Substitutions in a minibinder designed against an HTH arsR-type domain-containing protein

The target was an HTH arsR-type domain-containing protein from Terrabacteria group bacterium ANGP1, and the sequence used may be one domain of it. The site comprised a strand, its flanking helices and a loop, faced by the second and third helices of a 94-residue binder.

Target sequence: MTYIRGHYSMPRRALSKEIGLETLKSLFGSETRARLVTVFVTRPTEAFYARQLAREIGMSLTPIQRELERLHRLGIVRAEKAGREKYYRVDGQHPLLADLKGLVSKTTTLGDTLRASLGQLEGVDAAFIYGSVTQGDERPPSTIDLVILGKPDHDQLARALREAEDRQAREIHLITMTAEEWRARSEARERFTQELATSPKIFLIGDEQALRRD

Starting binder: NKEKKEKKKLVKELKKLVKEIERKAKEVIKEFKKEGKDVKELEKDFESLLKFMEKKIAEIAKISNIKTAKWWFKNYARNFKSFFKQYLYLAKKQ

Predicted starting complex, target first:
């Protein structure tokens, strides 16, 4: 970059991406830790060697090994031996895994990309990601469980989500209902709707107030 | 005409899946009754789930674009069983 003109500016998209990573880095107190947590929660069925992680993340091996041992002591990842080498994977039974997935999704480009795509659609009153209560389904563990309240056009919504699935190599499992349908189910105290209403959510469009509107 | 026939097959497959889920839901209700449990809320929840699934099938049937209809079919073919399992989990939790 040059200072010949005396000004430097970044594209709006690039600044948003960097802000998300800086937030996660600040919350965890370590860029290495933030990047490792992101890899593990977005690829929860994969096992990684420390050298592999160092290469993929673009960091030296020593801080990677230090942070892997920390995550292992916390119980967030499991370590297993294959001969002379250790490999690591996220503990799928860890009670905070869903919350970590939510945090990472909120501060990464995946959440920003979905938010932008859905925000361009008419008829979306609210959209949120939630944590499924069932584990061990035959679906891929990286699946995104998405709820959309509203009446968006079926063609436009399917196109937007298909593009997001392709770009991110992740399946999106979608529940749609109208706001009226959601309210009716909530008033009837339907258990699934009540569970969603009280569970941790990552809003892409709207907020908790939108779920309670008449 | 070829696309209309293909969409009709997708709708029929989802209807078959819903019938299987309905059968399983009736079995779960029967087991709860045998254990002496109150099934009133569970029956209401399953009726709501079945109504939801039938409504989604009707929406797919109205979709003219076959690529769109296929995407929604794939979504619900994956999800209806998962929805039923979540309802079961919540019922046992209480």

All structures and effects described here were computed, and none was measured in the laboratory. Each round modified the best design so far and was compared with it. Substitutions were always in the binder, and residues numbered above 100 belong to the target.

1. Glu59→Phe, Thr68→Glu, Phe83→Tyr and Leu90→Ile were predicted to be strongly deleterious. In the third helix, Thr68 had rested against His154 and hydrogen-bonded to Asp155, whereas glutamate paired with Arg162. Phe59 gained packing with His154 and Tyr83 a bond to the Leu174 backbone, but Ile90 lost Phe192. The starting design was kept.

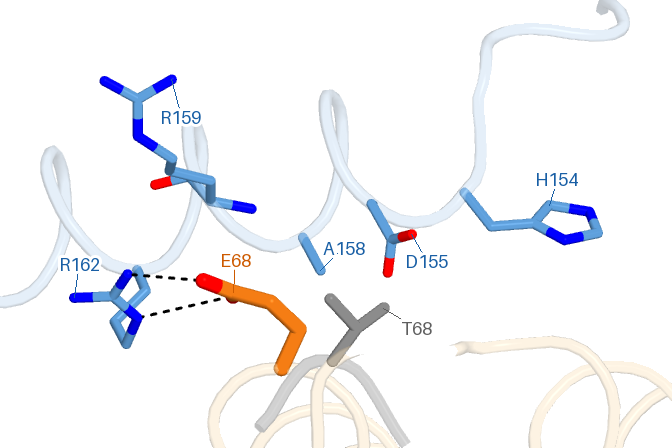
Thr68→Glu, with the old side chain in gray, the new in orange, and target residues including His154, Asp155 and Arg162 in blue. In every panel, a dashed line is a polar contact in that particular model; the text follows the consensus of the predictions, so the two can differ.

2. With Lys44→Ser, Asn79→Ala, Gln86→His and Tyr87→Leu, predicted affinity was much lower. Alanine could not reproduce the hydrogen bonds from Asn79 to His173 and the Leu174 backbone, and positions 86 and 87 both withdrew from Phe192. These losses probably loosened the third helix's hold.

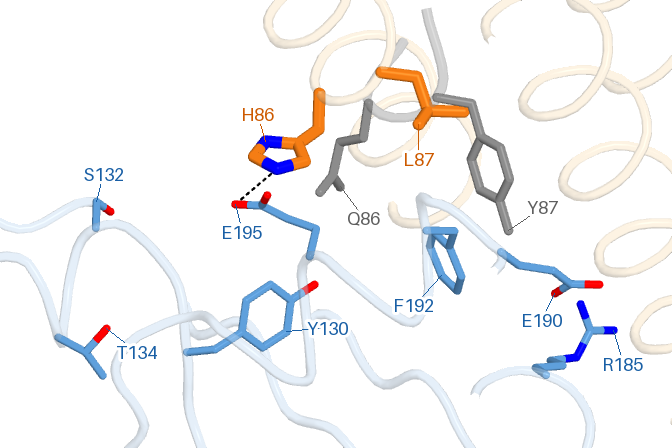
Gln86→His and Tyr87→Leu near target Glu190, Phe192 and Glu195.

3. Ser48→Val, Leu90→Tyr and Lys92→Arg gave far lower predicted affinity. Valine, lacking a hydroxyl, gave up hydrogen bonding from the second helix to Arg185. Tyr90 bonded to Glu195 but left Phe192, while position 92 made no lasting contact either way.

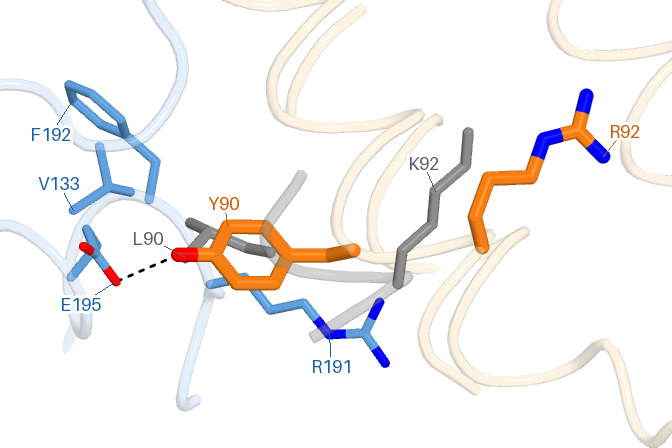
Leu90→Tyr and Lys92→Arg with target Arg191, Phe192 and Glu195.

4. The combination of Lys56→Tyr, Phe83→Leu and Tyr87→Ile was predicted to be highly deleterious. Tyr56 kept the hydrogen bond to the Thr176 backbone but not to its side chain. Leu83 still covered Ile175 and reached Phe192, whereas Ile87 lost the tyrosine's contacts with Glu190 and Phe192.

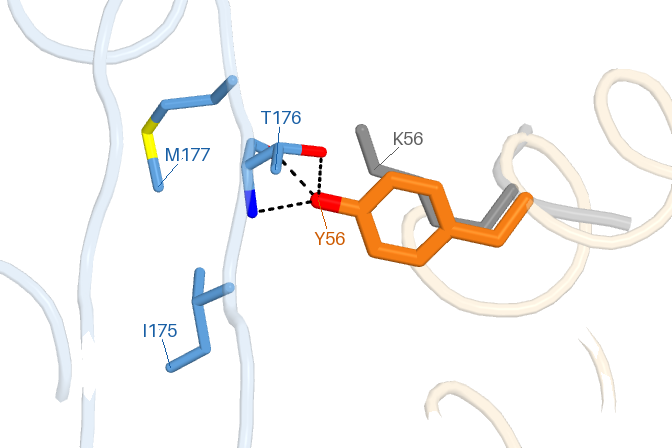
Lys56→Tyr beside target Ile175, Thr176 and Met177.

5. After Asp45→Lys, Lys85→Pro and Tyr87→Phe, predicted affinity was much lower. Reversing the charge at position 45 removed a salt bridge to Arg191, and Phe87, without the hydroxyl, no longer held Glu190. Proline may also have distorted the third helix.

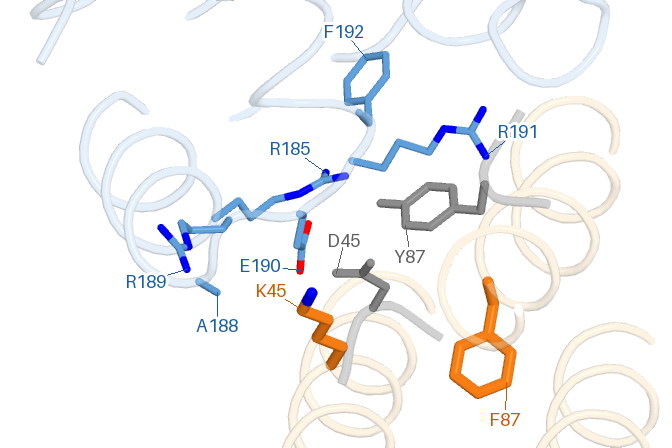
Asp45→Lys and Tyr87→Phe near target Glu190, Arg191 and Phe192.

6. Thr68→Tyr, Trp71→Lys, Trp72→His and Tyr87→Met were predicted to be severely deleterious. The binder could not be placed reliably, so its new contacts were unknown. The tryptophans had covered Leu157, Leu161 and Leu174, a hydrophobic patch that charged or polar replacements would probably suit poorly.

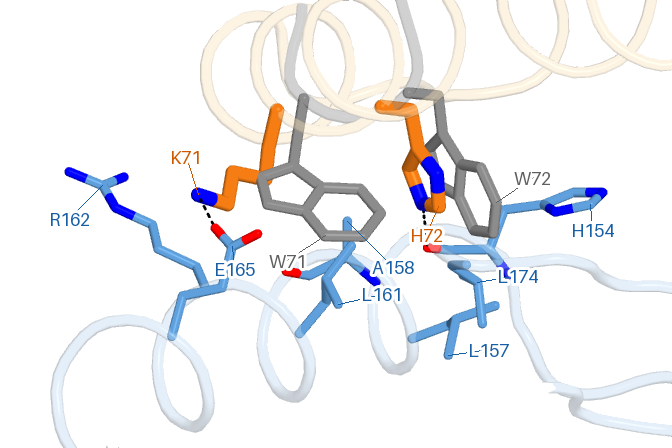
Trp72→His and Trp71→Lys with target Leu157, Leu161 and Leu174.

7. Lys56→Arg, Lys67→Leu, Arg78→Gln and Ala91→Leu lowered predicted affinity sharply. Arg78 had formed salt bridges with Glu165 and Glu171 and bonded to the Ile172 backbone, but neutral glutamine only grazed His173. Arg56 traded Thr176 for Glu181, and neither leucine found appreciable packing.

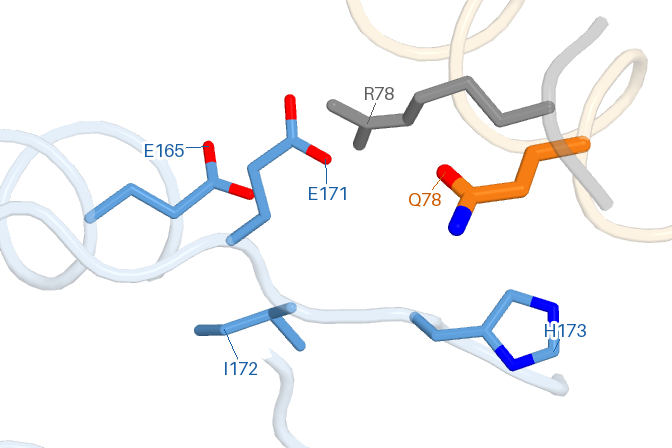
Arg78→Gln near target Glu165, Glu171, Ile172 and His173.

8. Together, Phe52→Tyr, Lys56→Arg, Trp71→Tyr and Tyr87→Leu were predicted to be neutral. Tyr71 preserved packing with Ala158, Leu161 and Arg162, while Leu87 lost the bond to Glu190. New links from Tyr52 to the Thr176 backbone and from Arg56 to Glu181 may have offset that loss. The starting design remained in place.

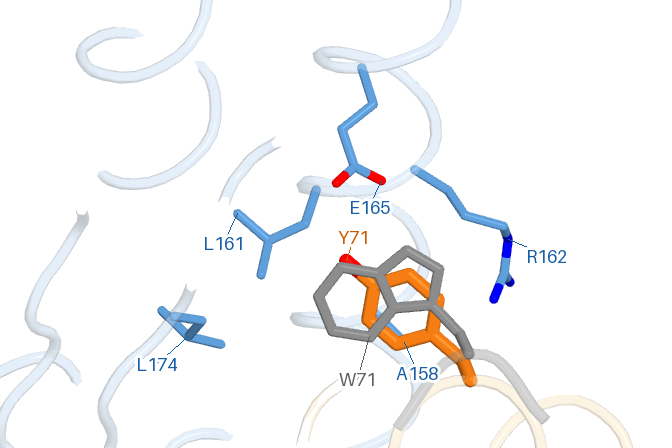
Trp71→Tyr beside target Ala158, Leu161, Arg162 and Glu165.

9. For Glu59→Asp, Tyr87→Leu and Ala91→Phe, predicted affinity was lower. Leu87 leaned on Arg191 instead of Glu190 and Phe192. Its companions offered little apparent compensation, since Asp59 only brushed His154 and Phe91 found no stable partner.

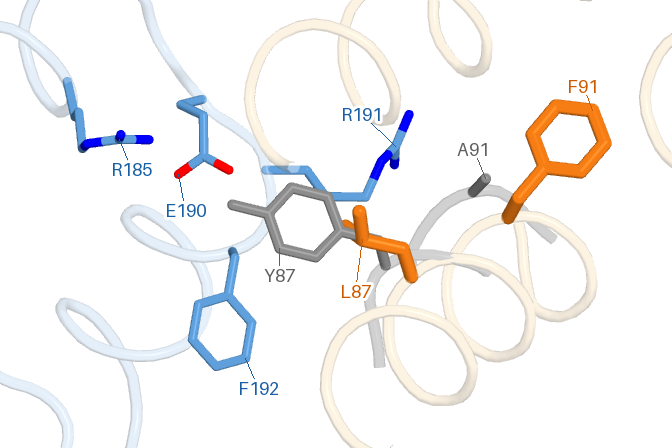
Tyr87→Leu and Ala91→Phe with target Glu190, Arg191 and Phe192.

10. Phe52→Met, Lys55→Glu and Ile63→Thr were predicted to be strongly deleterious. The salt bridge from Lys55 to Glu181 became a presumably repulsive pairing of acids. Met52 largely lost the ring's packing against Arg185, and Thr63, in the loop between the helices, scarcely reached His154.

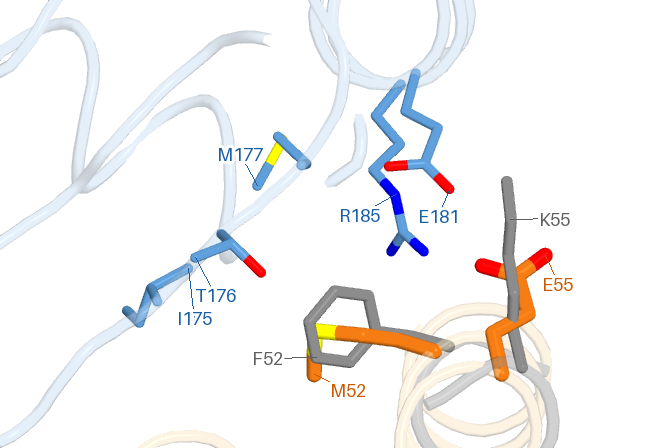
Phe52→Met and Lys55→Glu near target Met177, Glu181 and Arg185.

11. A round combining Ile63→Met, Asn75→Ser, Gln86→Tyr and Tyr87→Gln gave much lower predicted affinity. Serine, apparently too short, lost the bond from Asn75 to the Leu174 backbone, and Gln87 made only glancing contact with Glu190 and Phe192. Met63 stayed against His154, and Tyr86 against Phe192.

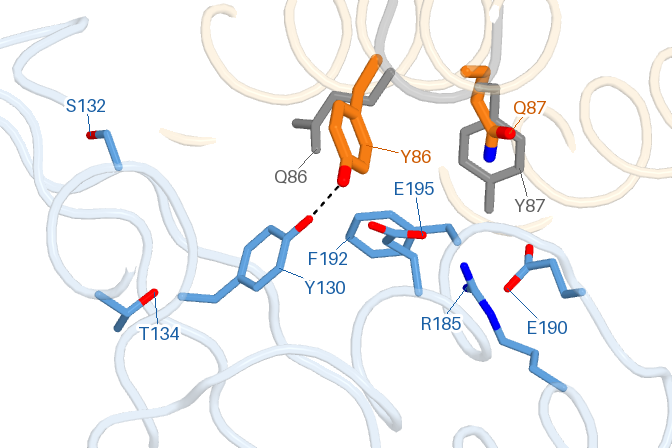
Gln86→Tyr and Tyr87→Gln with target Thr134, Glu190 and Phe192.

12. Lys44→Arg, Lys56→Arg and Ser82→Asn were predicted to be beneficial. Lys44 had hardly met the target, but arginine lay along Arg189 and Glu190 in the target loop and bonded to the Arg189 backbone. Arg56 exchanged hydrogen bonds to Thr176 for a salt bridge with Glu181, and Asn82 made no persistent contact. The arginines were plausible contributors, although neither was tested alone. All three substitutions were carried forward.

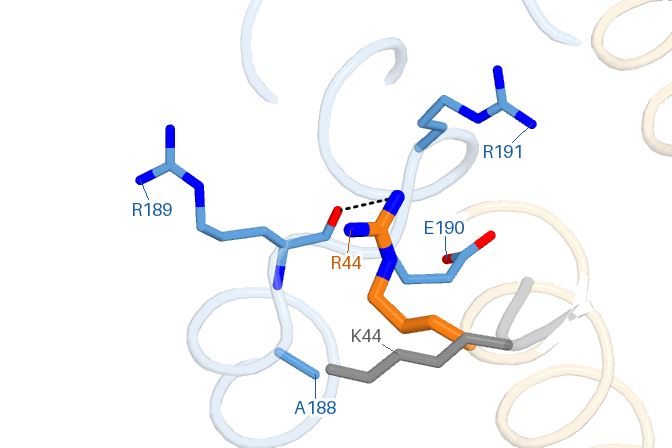
Lys44→Arg beside target Ala188, Arg189, Glu190 and Arg191.

13. On this new background, Asp45→Asn, Arg56→His and Asn79→Trp made predicted affinity far lower. The first two removed salt bridges to Arg191 and Glu181. Trp79 gained packing with Leu174, Ile175 and Phe192 but surrendered the bond to the Leu174 backbone, suggesting that added bulk could not replace the polar contacts.

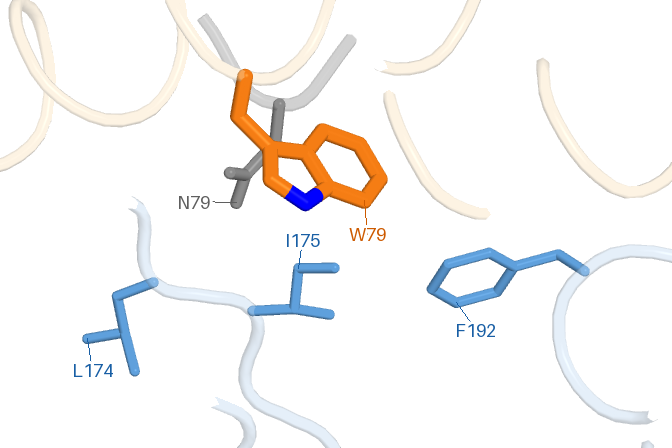
Asn79→Trp near target Leu174, Ile175 and Phe192.

14. Glu41→Asn, Asp45→Asn, Arg78→Ser and Leu90→Lys were predicted to be highly deleterious, and the binder shifted on the target. Arg191 lost both acidic partners and acquired a positive neighbor in Lys90, which probably hurt despite that lysine's salt bridge to Glu195. Ser78 also lost the hydrogen bond to His173.

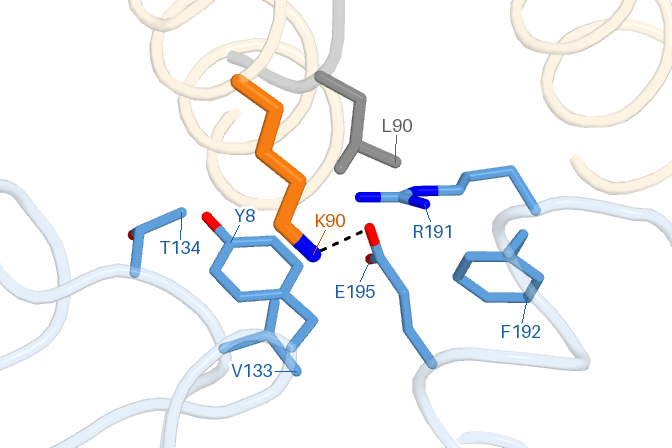
Leu90→Lys beside target Arg191, Phe192 and Glu195.

15. With Arg44→Tyr, Asp45→His, Asn82→Asp and Gln86→Tyr, predicted affinity was much lower. The rings at 44 and 45 touched Glu190 but replaced neither the bonds to the target backbone nor the Arg191 salt bridge. Tyr86 broadened its packing and kept the bond to Glu195, while Asp82 remained peripheral.

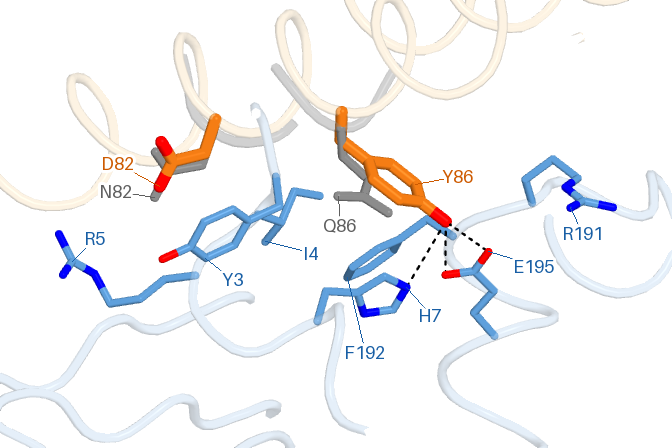
Gln86→Tyr and Asn82→Asp near target residues Tyr3, Ile4, Phe192 and Glu195.

16. Glu41→Thr, Phe83→Tyr and Leu90→Phe were predicted to be deleterious. Thr41 lost the salt bridge to Arg191, and Tyr83 left hydrophobic Ile175 to bond with Arg185 and Glu190. Phe90 added packing against Glu195. These mixed changes did not point to a clear cause.

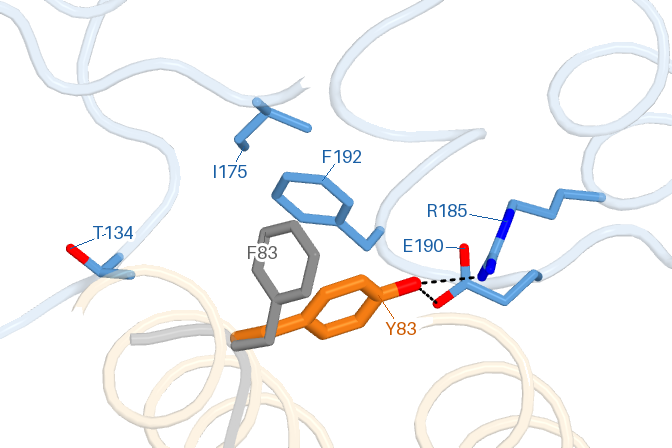
Phe83→Tyr with target Ile175, Arg185, Glu190 and Phe192.

17. After Glu41→Asn, Trp71→Tyr, Trp72→Phe and Asn75→Gln, predicted affinity was higher than for the best design so far. The smaller rings still covered the leucine patch, and Tyr71 added a hydrogen bond to Glu165, although Phe72 lost one to the His154 backbone. The longer Gln75 reached the backbone of Ile172 as well as Leu174. These gains may have outweighed the loss of the Arg191 salt bridge at position 41. All four substitutions were retained.

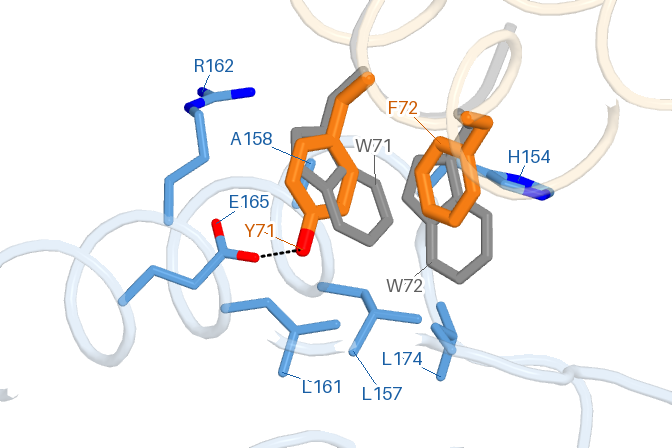
Trp71→Tyr and Trp72→Phe near target Leu157, Leu161, Glu165 and Leu174.

The best design overall combined the substitutions of rounds 12 and 17 and had higher predicted affinity than the start.

Final binder: NKEKKEKKKLVKELKKLVKEIERKAKEVIKEFKKEGKDVKNLERDFESLLKFMEKRIAEIAKISNIKTAKYFFKQYARNFKNFFKQYLYLAKKQ

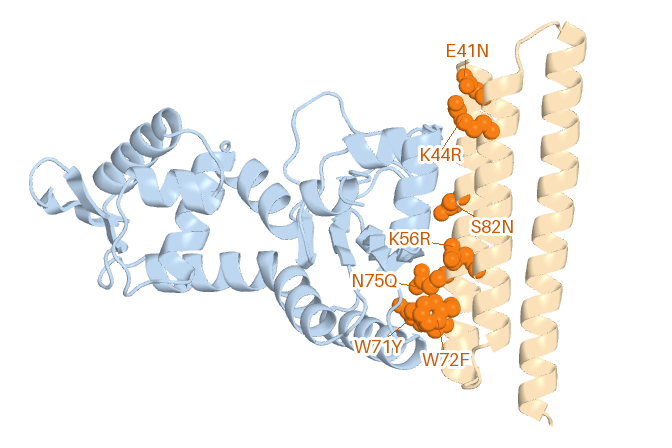
The final complex, with the target in pale blue, the binder in pale orange and side chains that differ from the start as orange spheres.

The predictions favored a binder with aromatic side chains at 71 and 72 over the target's Leu157, Leu161 and Leu174, and these did not have to be tryptophans. Along the target strand, they favored amides at 75 and 79 to bond with the backbone, arginine at 78 beside His173, and phenylalanine at 83 against Ile175 and Phe192. In the second helix, the preferred pattern was arginine at 44 along the target loop, aspartate at 45 opposite Arg191, and positive residues at 55 and 56 facing Glu181.

Because substitutions always came in groups, these preferences remain inferences. The predictions argued against removing the acid at 45, shortening the strand-facing residues at 75, 78 and 79, putting non-hydrophobic residues over the leucine patch, or placing an acid at 55 or lysine at 90. Tyrosine also appeared worth keeping at 87, where replacement was tolerated in only one combination.